Mutating a nanobody against the mRNA interferase RelE/StbE

The target, bacterial mRNA interferase RelE/StbE: MEVVFTKTFLKDLAKVFPVKRRKEIEHFIFEELQLVSSLEEIDFAEKMKGHKNFYKIRFGDYRMGIYRLENRIELKRVLHRKEIYKYFP

The starting binder, a nanobody: AVQLQASGGGFVQPGGSLRLSCAASGFTGSIYLMGWFRQAPGKEREFVSYIRSDSGSTYYEDSVKGRFTISRDNSKNTVYLQMNSLRAEDTATYYCAALELDLAVMKIKTYWGQGTQVTVSS

Modelled complex:
């Protein structure tokens, strides 16, 4: 499974507050995401209703928006739950 | 080739200390995070600690917080794990890992070193 990201995702991540929340998201990318062979193995990834191949992952008040291709996961956004549905998908 | 060389494991009594080292080389992208994981026989691998290569910001698993300290050398090519007040439950193979950001192709990948054995026993 290949994991890619966007410049927008990196900007989103840098703005995550408090710093403890950002560290939790970094930990997920470092450990959990890299070990998974498919999204079906991630119990905490939720399909976005009405949007094929789009998923969200909860980190407290934040949501990570991802897009799944055959052998690729794209880290698209990580925004507060009140904002993410304005910009993601 | 990407290499992570871990060393410093050994045998120690409860309450003792060990210092692990991990030297990184061969990366073409930027190392974003370096850290340590551990795995005891018959158990799942678990996170221990990481450090951000740019800022030096650290994060620890709750069970090691206050006992273990992650640090890096001035070159940022080597990270250390100082393990104090060791307990039998800390017995495991310890693995160094690094998260690479490759901005030329916009990829993220975690690389793993070989393990080093830490045994805490009376």
């Amino acid at each position: 499974m290949e994991v890619v990201f966007t410049k927008t995702f990196l900007k989103d991540l840098a703005k995550v507050f408090p710093v403890k929340r950002r560290k939790e998201i970094e930990h997920f990318i470092f450990e959990e995401l890299q070990l998974v062979s498919s999204l079906e193995e991630i119990d905490f990834a939720e399909k976005m209703k009405g949007h094929k191949n789009f998923y969200k992952i909860r980190f407290g008040d934040y949501r990570m928006g991802i897009y799944r291709l055959e052998n690729r996961i794209e880290l698209k956004r990580v925004l507060h739950r009140k904002e993410i549905y304005k910009y993601f998908p | 080739a990407v290499q992570l060389q871990a060393s410093g494991g050994g045998f120690v009594q409860p309450g003792g200390s060990l210092r692990l080292s991990c030297a990184a080389s061969g990366f073409t992208g930027s190392i974003y995070l370096m850290g340590w994981f551990r795995q005891a026989p018959g158990k799942e691998r678990e996170f221990v600690s990481y450090i951000r290569s740019d800022s030096g910001s650290t994060y620890y698993e709750d069970s090691v917080k206050g006992r273990f300290t992650i640090s890096r050398d001035n070159s940022k090519n080597t990270v250390y794990l100082q393990m104090n007040s060791l307990r039998a439950e800390d017995t495991a193979t310890y693995y160094c890992a690094a998260l690479e950001l490759d901005l030329a192709v916009m990829k993220i990948k975690t690389y793993w070193g070989q393990g080093t054995q830490v045994t805490v026993s009376s």

The site combines a target strand, E2 to F5, with a helical surface bearing charged R22, K23 and E26 and hydrophobic L10, I29 and F30. The binder's CDR3 loop pairs with the strand, CDR2 faces the charged patch, and CDR1 and framework residues lie against target E26, H27, F30 and E31. Numbering is sequential along each chain and follows no antibody scheme.

Every structure and every effect on binding described here comes from computation, with no experiment behind it. Each round mutates the parent sequence, meaning the best binder so far, and is judged against it.

1. What happens with Y to K at position 32 and R to Y at position 52? The pair is predicted to be very harmful. In the parent sequence, Y32 in CDR1 hydrogen-bonds to target E26 and rests against it, while R52 in CDR2 forms a salt bridge with the same glutamate. The variant cannot be placed reliably on the target, and this round cannot separate the two mutations.

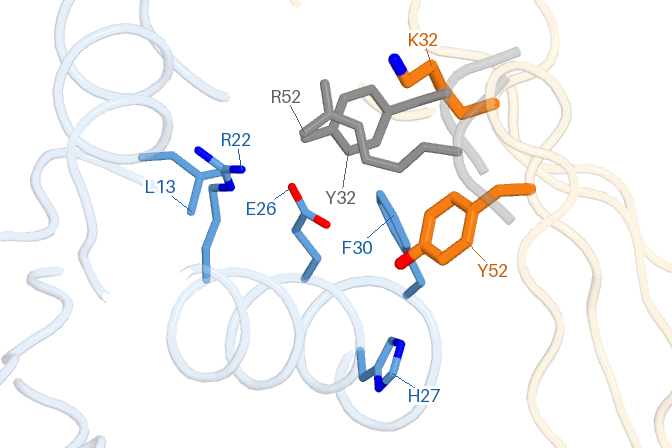
Y to K at position 32 and R to Y at position 52 near target R22, E26 and F30, with old side chains gray, new ones orange and target residues blue. The close-ups each come from a single predicted structure, whose polar contacts are dashed; the description keeps to bonds found in a majority of the models.

2. How does S to D at position 57 fare? It is predicted to be harmless but no help, so the parent sequence stays. The CDR2 serine hydrogen-bonds to target K23, whereas aspartate forms a salt bridge with neighbouring R22. An acid suits this basic patch, but trading one polar contact for another seems to come out even.

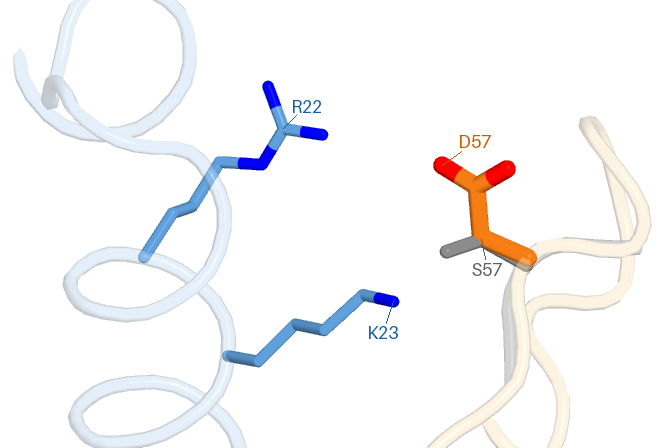
S to D at position 57, beside target R22 and K23.

3. What does M to V at position 106 do? This mutation is predicted to be harmful. Binder M106, in CDR3, makes a backbone hydrogen bond with target F5 and lies along F5, T6 and K7. The valine variant has no dependable modelled position, but its short, branched side chain may be unable to cover that stretch.

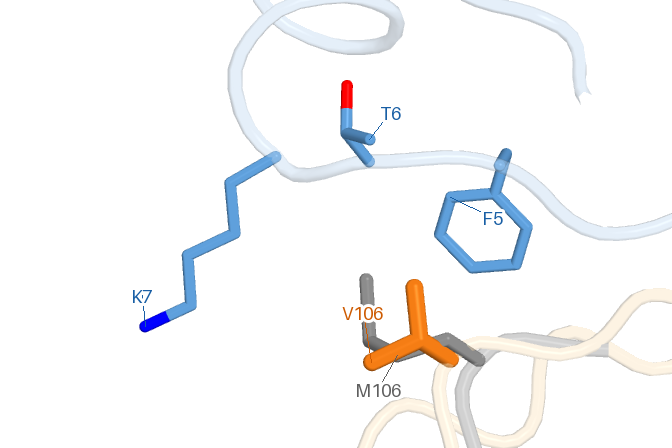
M to V at position 106, with target F5, T6 and K7.

4. What about Y to S at position 59 with L to R at position 101? Together they are predicted to be highly harmful. Binder Y59 in CDR2 leans on target K23 and H27, and binder L101 in CDR3 touches target F5. The new arrangement is uncertain. Losing a broad ring, putting a charge beside a hydrophobic surface, or both could account for the result.

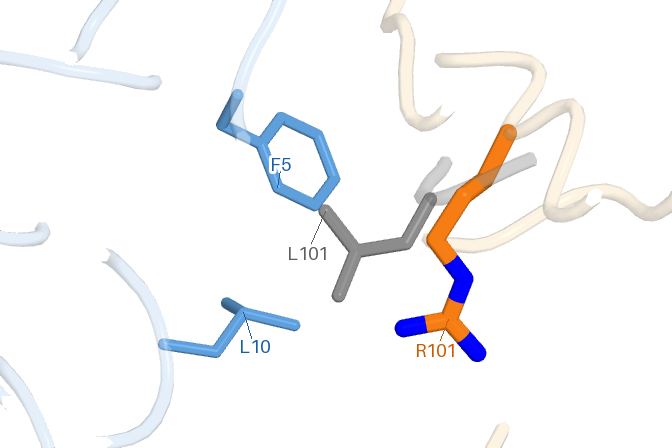
L to R at position 101, near target F5 and L10.

5. What follows from R to L at position 52? The change is predicted to be very harmful, and no trustworthy complex emerges. Leucine cannot reproduce the arginine's salt bridge with target E26. It does remove a positive charge from beside target R22, so the result suggests that the bridge matters more than that repulsion.

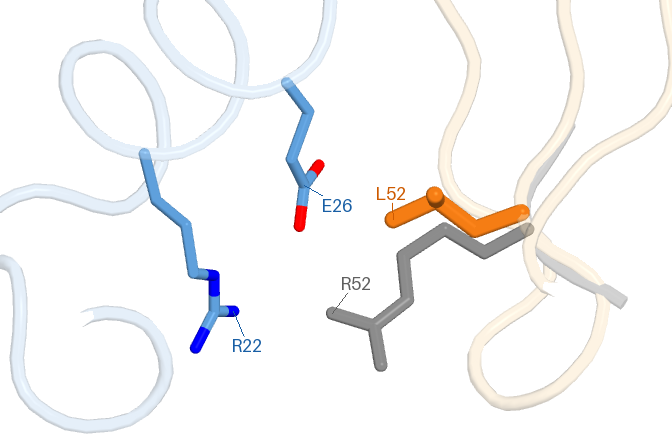
R to L at position 52, with target R22 and E26.

6. How does the binder respond to Y to L at position 50? Leucine here is predicted to be harmful. The CDR2 tyrosine hydrogen-bonds to target E26 and the backbone of K23, while nestling against H27 and F30. Where the variant sits is unclear, but leucine has neither a hydroxyl nor a flat ring, and probably cannot serve this partly polar, partly aromatic surface.

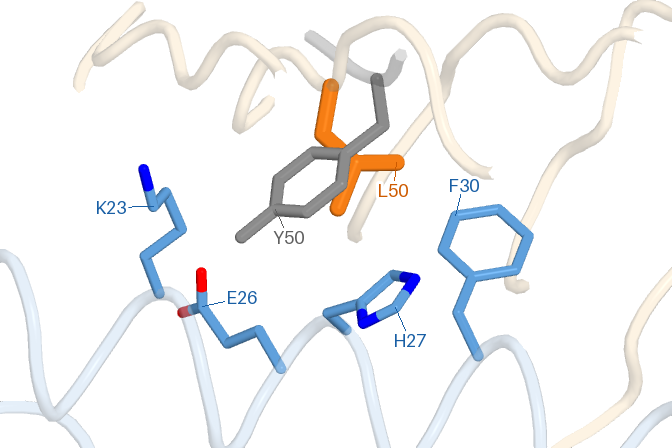
Y to L at position 50, among target K23, E26, H27 and F30.

7. What is the effect of L to I at position 103? The swap is predicted to be harmless, with about the same result as before, and is not kept. Either side chain at this CDR3 position rests on target F5, as might be expected of similarly sized hydrophobic residues. Elsewhere, binder L33 loses touch with target E26.

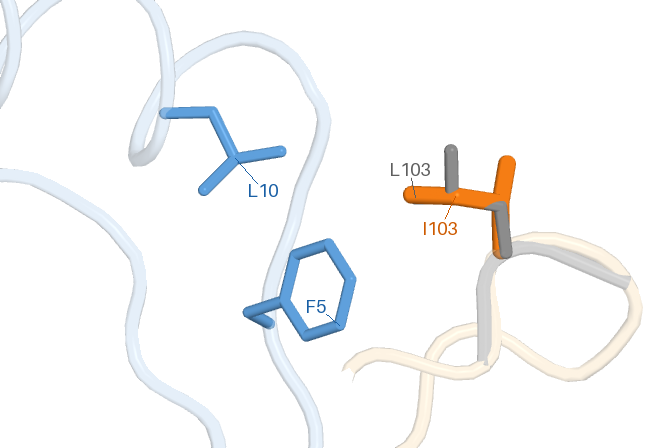
L to I at position 103, near target F5 and L10.

8. What comes of L to I at position 33 plus I to Y at position 108? This combination is predicted to be severely harmful. Binder L33 in CDR1 lies against target E26 and F30. Binder I108 in CDR3 pairs its backbone with target V3 and fits against F5 and I29. Tyrosine might crowd that space, but with no reliable structure and two mutations at once, the cause stays open.

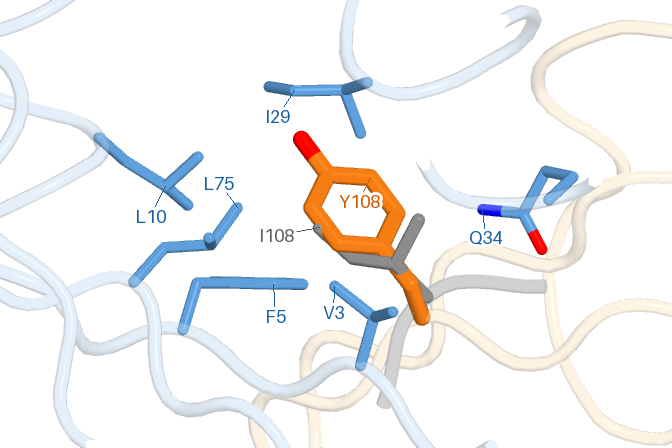
I to Y at position 108, among target V3, F5, I29 and Q34.

9. How does L to F at position 103 turn out? It is predicted to be helpful, and the variant becomes the parent sequence. Phenylalanine keeps the contact with target F5 and also reaches L10. Binder L101 now meets target L10 too, although binder M106 parts from target K7. Since isoleucine made little difference, the larger ring's reach across this hydrophobic patch is a plausible explanation.

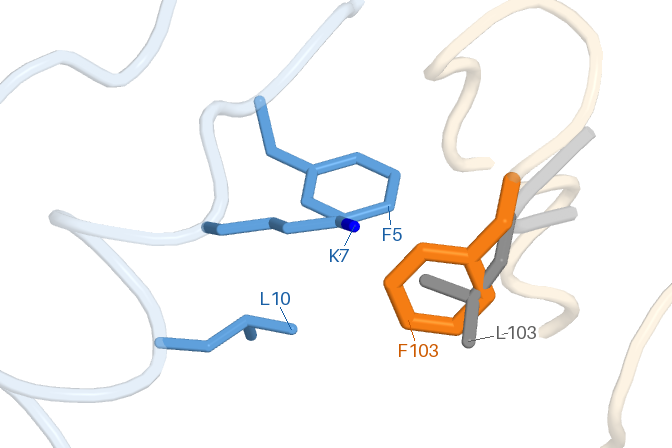
L to F at position 103, with target F5, K7 and L10.

10. What happens with G to A at position 35 and L to P at position 99? These mutations are predicted to be very harmful together. Binder G35 in CDR1 only grazes target F30, while binder L99 in CDR3 presses against it. The variant's placement is unresolved. An added methyl group could crowd the region, or proline could distort the loop, but neither is tested alone.

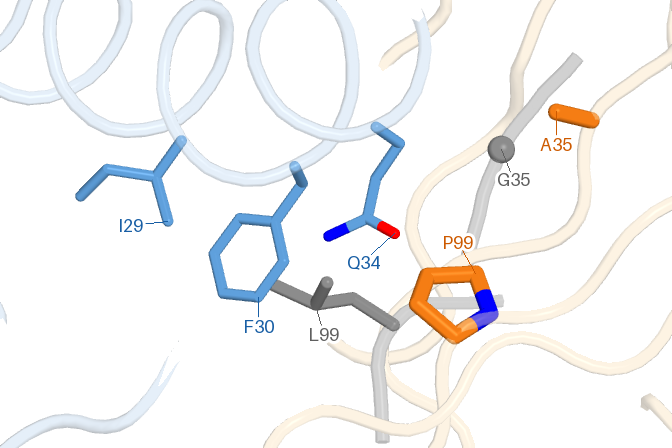
G to A at position 35 and L to P at position 99, near target I29, F30 and Q34.

11. What does D to N at position 102 do? Asparagine is predicted to be helpful and joins F103 in the parent sequence. The mutation removes a negative charge from CDR3 with little change in shape. Both residues merely brush target F5, so their direct contacts do not explain the gain. The backbone of binder I108 acquires a hydrogen bond to target Q34, which may reflect a small adjustment of the loop.

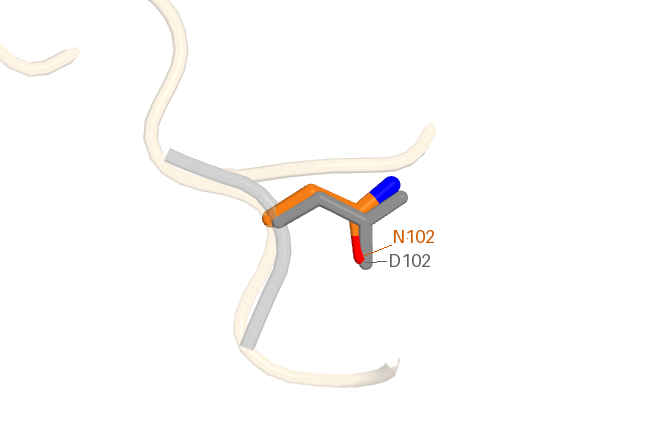
D to N at position 102, with no target residue near enough to be drawn.

12. What about Y to N at position 32 with K to L at position 109? The double mutation is predicted to be highly harmful. Binder Y32 hydrogen-bonds to target E26, whereas binder K109 in CDR3 hardly meets target Q34. Asparagine may be too short to reach the glutamate, though there is no dependable model of the new contacts and the leucine could also contribute.

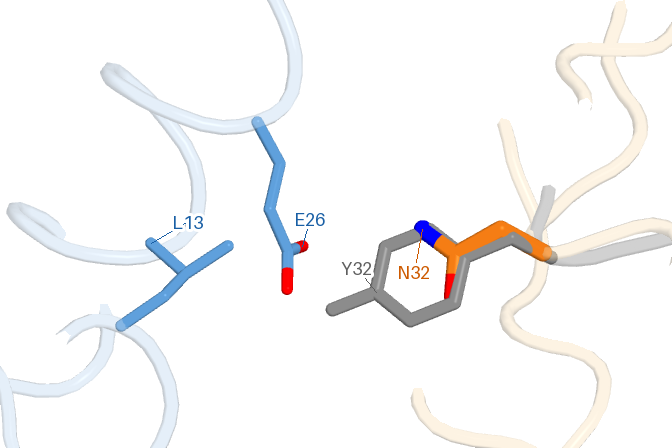
Y to N at position 32 near target L13 and E26, with the variant laid onto the pose of the parent sequence.

13. How do T to E at position 58 and K to H at position 109 fare? They are predicted to be harmful as a pair. In CDR2, the backbone hydrogen bond from position 58 to target K23 gives way to a glancing contact, despite glutamate's complementary charge. Histidine, like lysine, only skims target Q34. Binder I108 loses its contacts with target V4 and Q34, while binder Y50 and L99 gain packing against target K23 and I29, respectively. Neither mutation can be singled out.

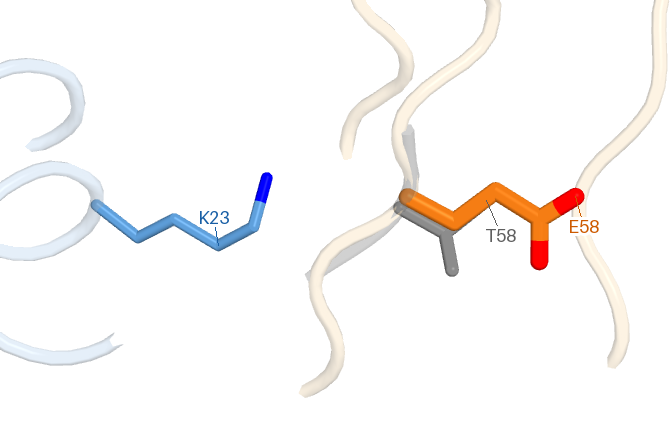
T to E at position 58, beside target K23.

14. What does R to Y at position 52 do on its own? It is predicted to be very harmful. Tyrosine touches target E26 and hydrogen-bonds to it, but the salt bridge is gone. Binder Y50 also loses its hydrogen bond to target E26 and its packing with H27, and binder I108 loses its bond to target Q34, although binder L99 reaches target I29. With leucine and tyrosine both faring so poorly, arginine's charge is probably important.

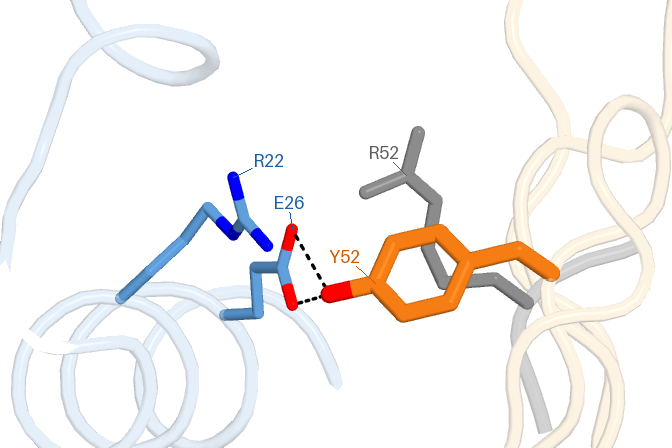
R to Y at position 52, with target R22 and E26.

15. What is the effect of L to I at position 101? The exchange is predicted to be harmful. Isoleucine still meets target F5 and L10, so the differences appear elsewhere. Binder I108 loses packing with target V3 and V4, as does binder Y50 with target H27, while binder Y32 and L99 gain it with target E26 and I29, respectively. Branching closer to the backbone may shift how CDR3 lies along the strand.

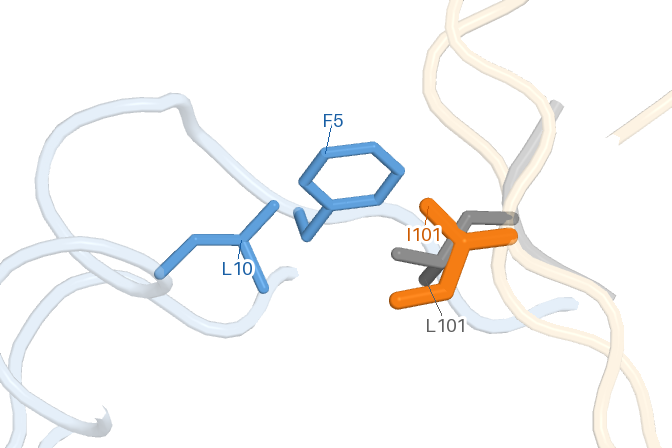
L to I at position 101, near target F5 and L10.

16. What comes of S to W at position 53 plus K to V at position 107? The pair is predicted to be helpful, and both enter the parent sequence. Position 53 in CDR2 has no consistent target contact before or after. In CDR3, valine gives up lysine's salt bridge with target E2 but still rests against it. Binder Y50 gains packing with target K23, and binder F103 with target K7. Valine's preference for strands may suit this segment, but either mutation could be responsible.

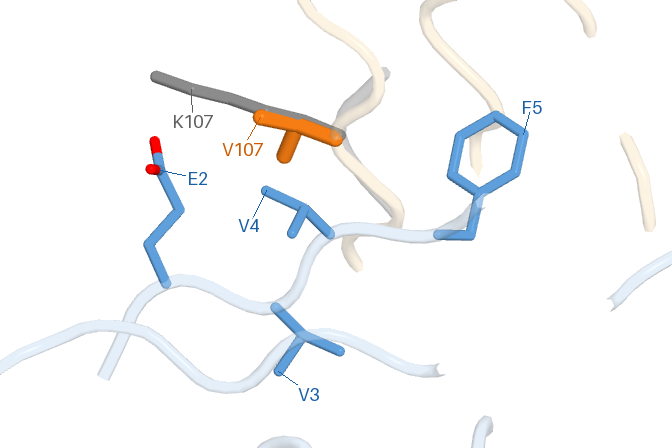
K to V at position 107, alongside target E2, V3, V4 and F5.

17. How does I to H at position 108 turn out? Histidine is predicted to be severely harmful and is not kept. It preserves the backbone pairing with target V3 and contact with V4 and F5, and adds a hydrogen bond to the F5 backbone. However, packing with target V3 and I29 disappears, along with the bond to Q34. Among other shifts, binder L101 leaves target L10 and binder F103 leaves target F5. A polar ring seems a poor fit for this hydrophobic spot.

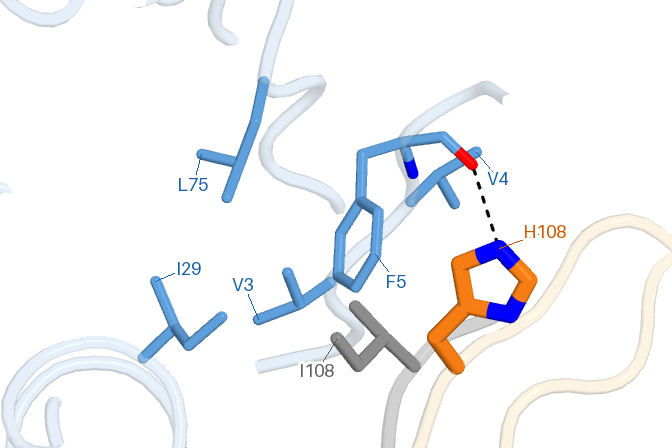
I to H at position 108, among target V3, V4, F5 and I29.

The best design overall comes from round 16 and is predicted to be far better than the start, with a confidently modelled interface. It carries S to W at position 53, D to N at position 102, L to F at position 103 and K to V at position 107.

Its sequence: AVQLQASGGGFVQPGGSLRLSCAASGFTGSIYLMGWFRQAPGKEREFVSYIRWDSGSTYYEDSVKGRFTISRDNSKNTVYLQMNSLRAEDTATYYCAALELNFAVMVIKTYWGQGTQVTVSS

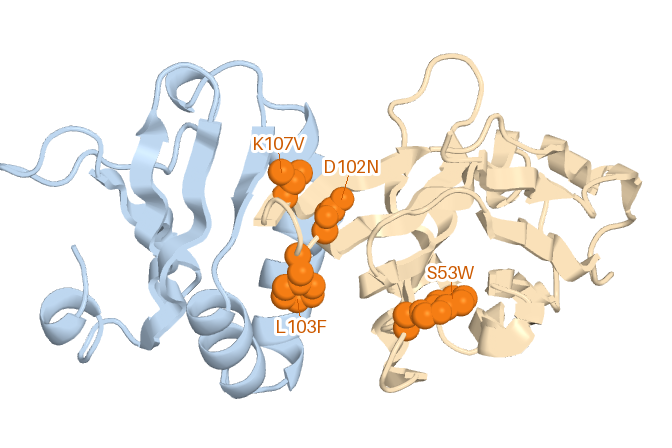
The whole final complex, with the target pale blue, the binder pale orange and side chains that differ from the start as orange spheres.

Against this target, the predictions favor a CDR3 that pairs with the target strand through the backbones of positions 106 and 108 and covers target F5, L10 and I29 with hydrophobic side chains. Shape matters: among the residues tried, they prefer leucine at 101, phenylalanine at 103, methionine at 106 and isoleucine at 108. They also favor asparagine over aspartate at 102, and valine at 107 together with tryptophan at 53, so the salt bridge to target E2 appears dispensable.

On the helical side, the predictions favor arginine at 52 and tyrosine at 50, offering target E26 a positive charge and a hydroxyl, while position 57 accepts serine or aspartate. Binder L33, F37, A97, L99 and T110 surround target F30, though none is tested alone. The single mutations to avoid are leucine or tyrosine at 52, leucine at 50, isoleucine at 101, valine at 106 and histidine at 108. In these models, a new hydrogen bond does not make up for losing the salt bridge to target E26 or the hydrophobic fit beside the strand.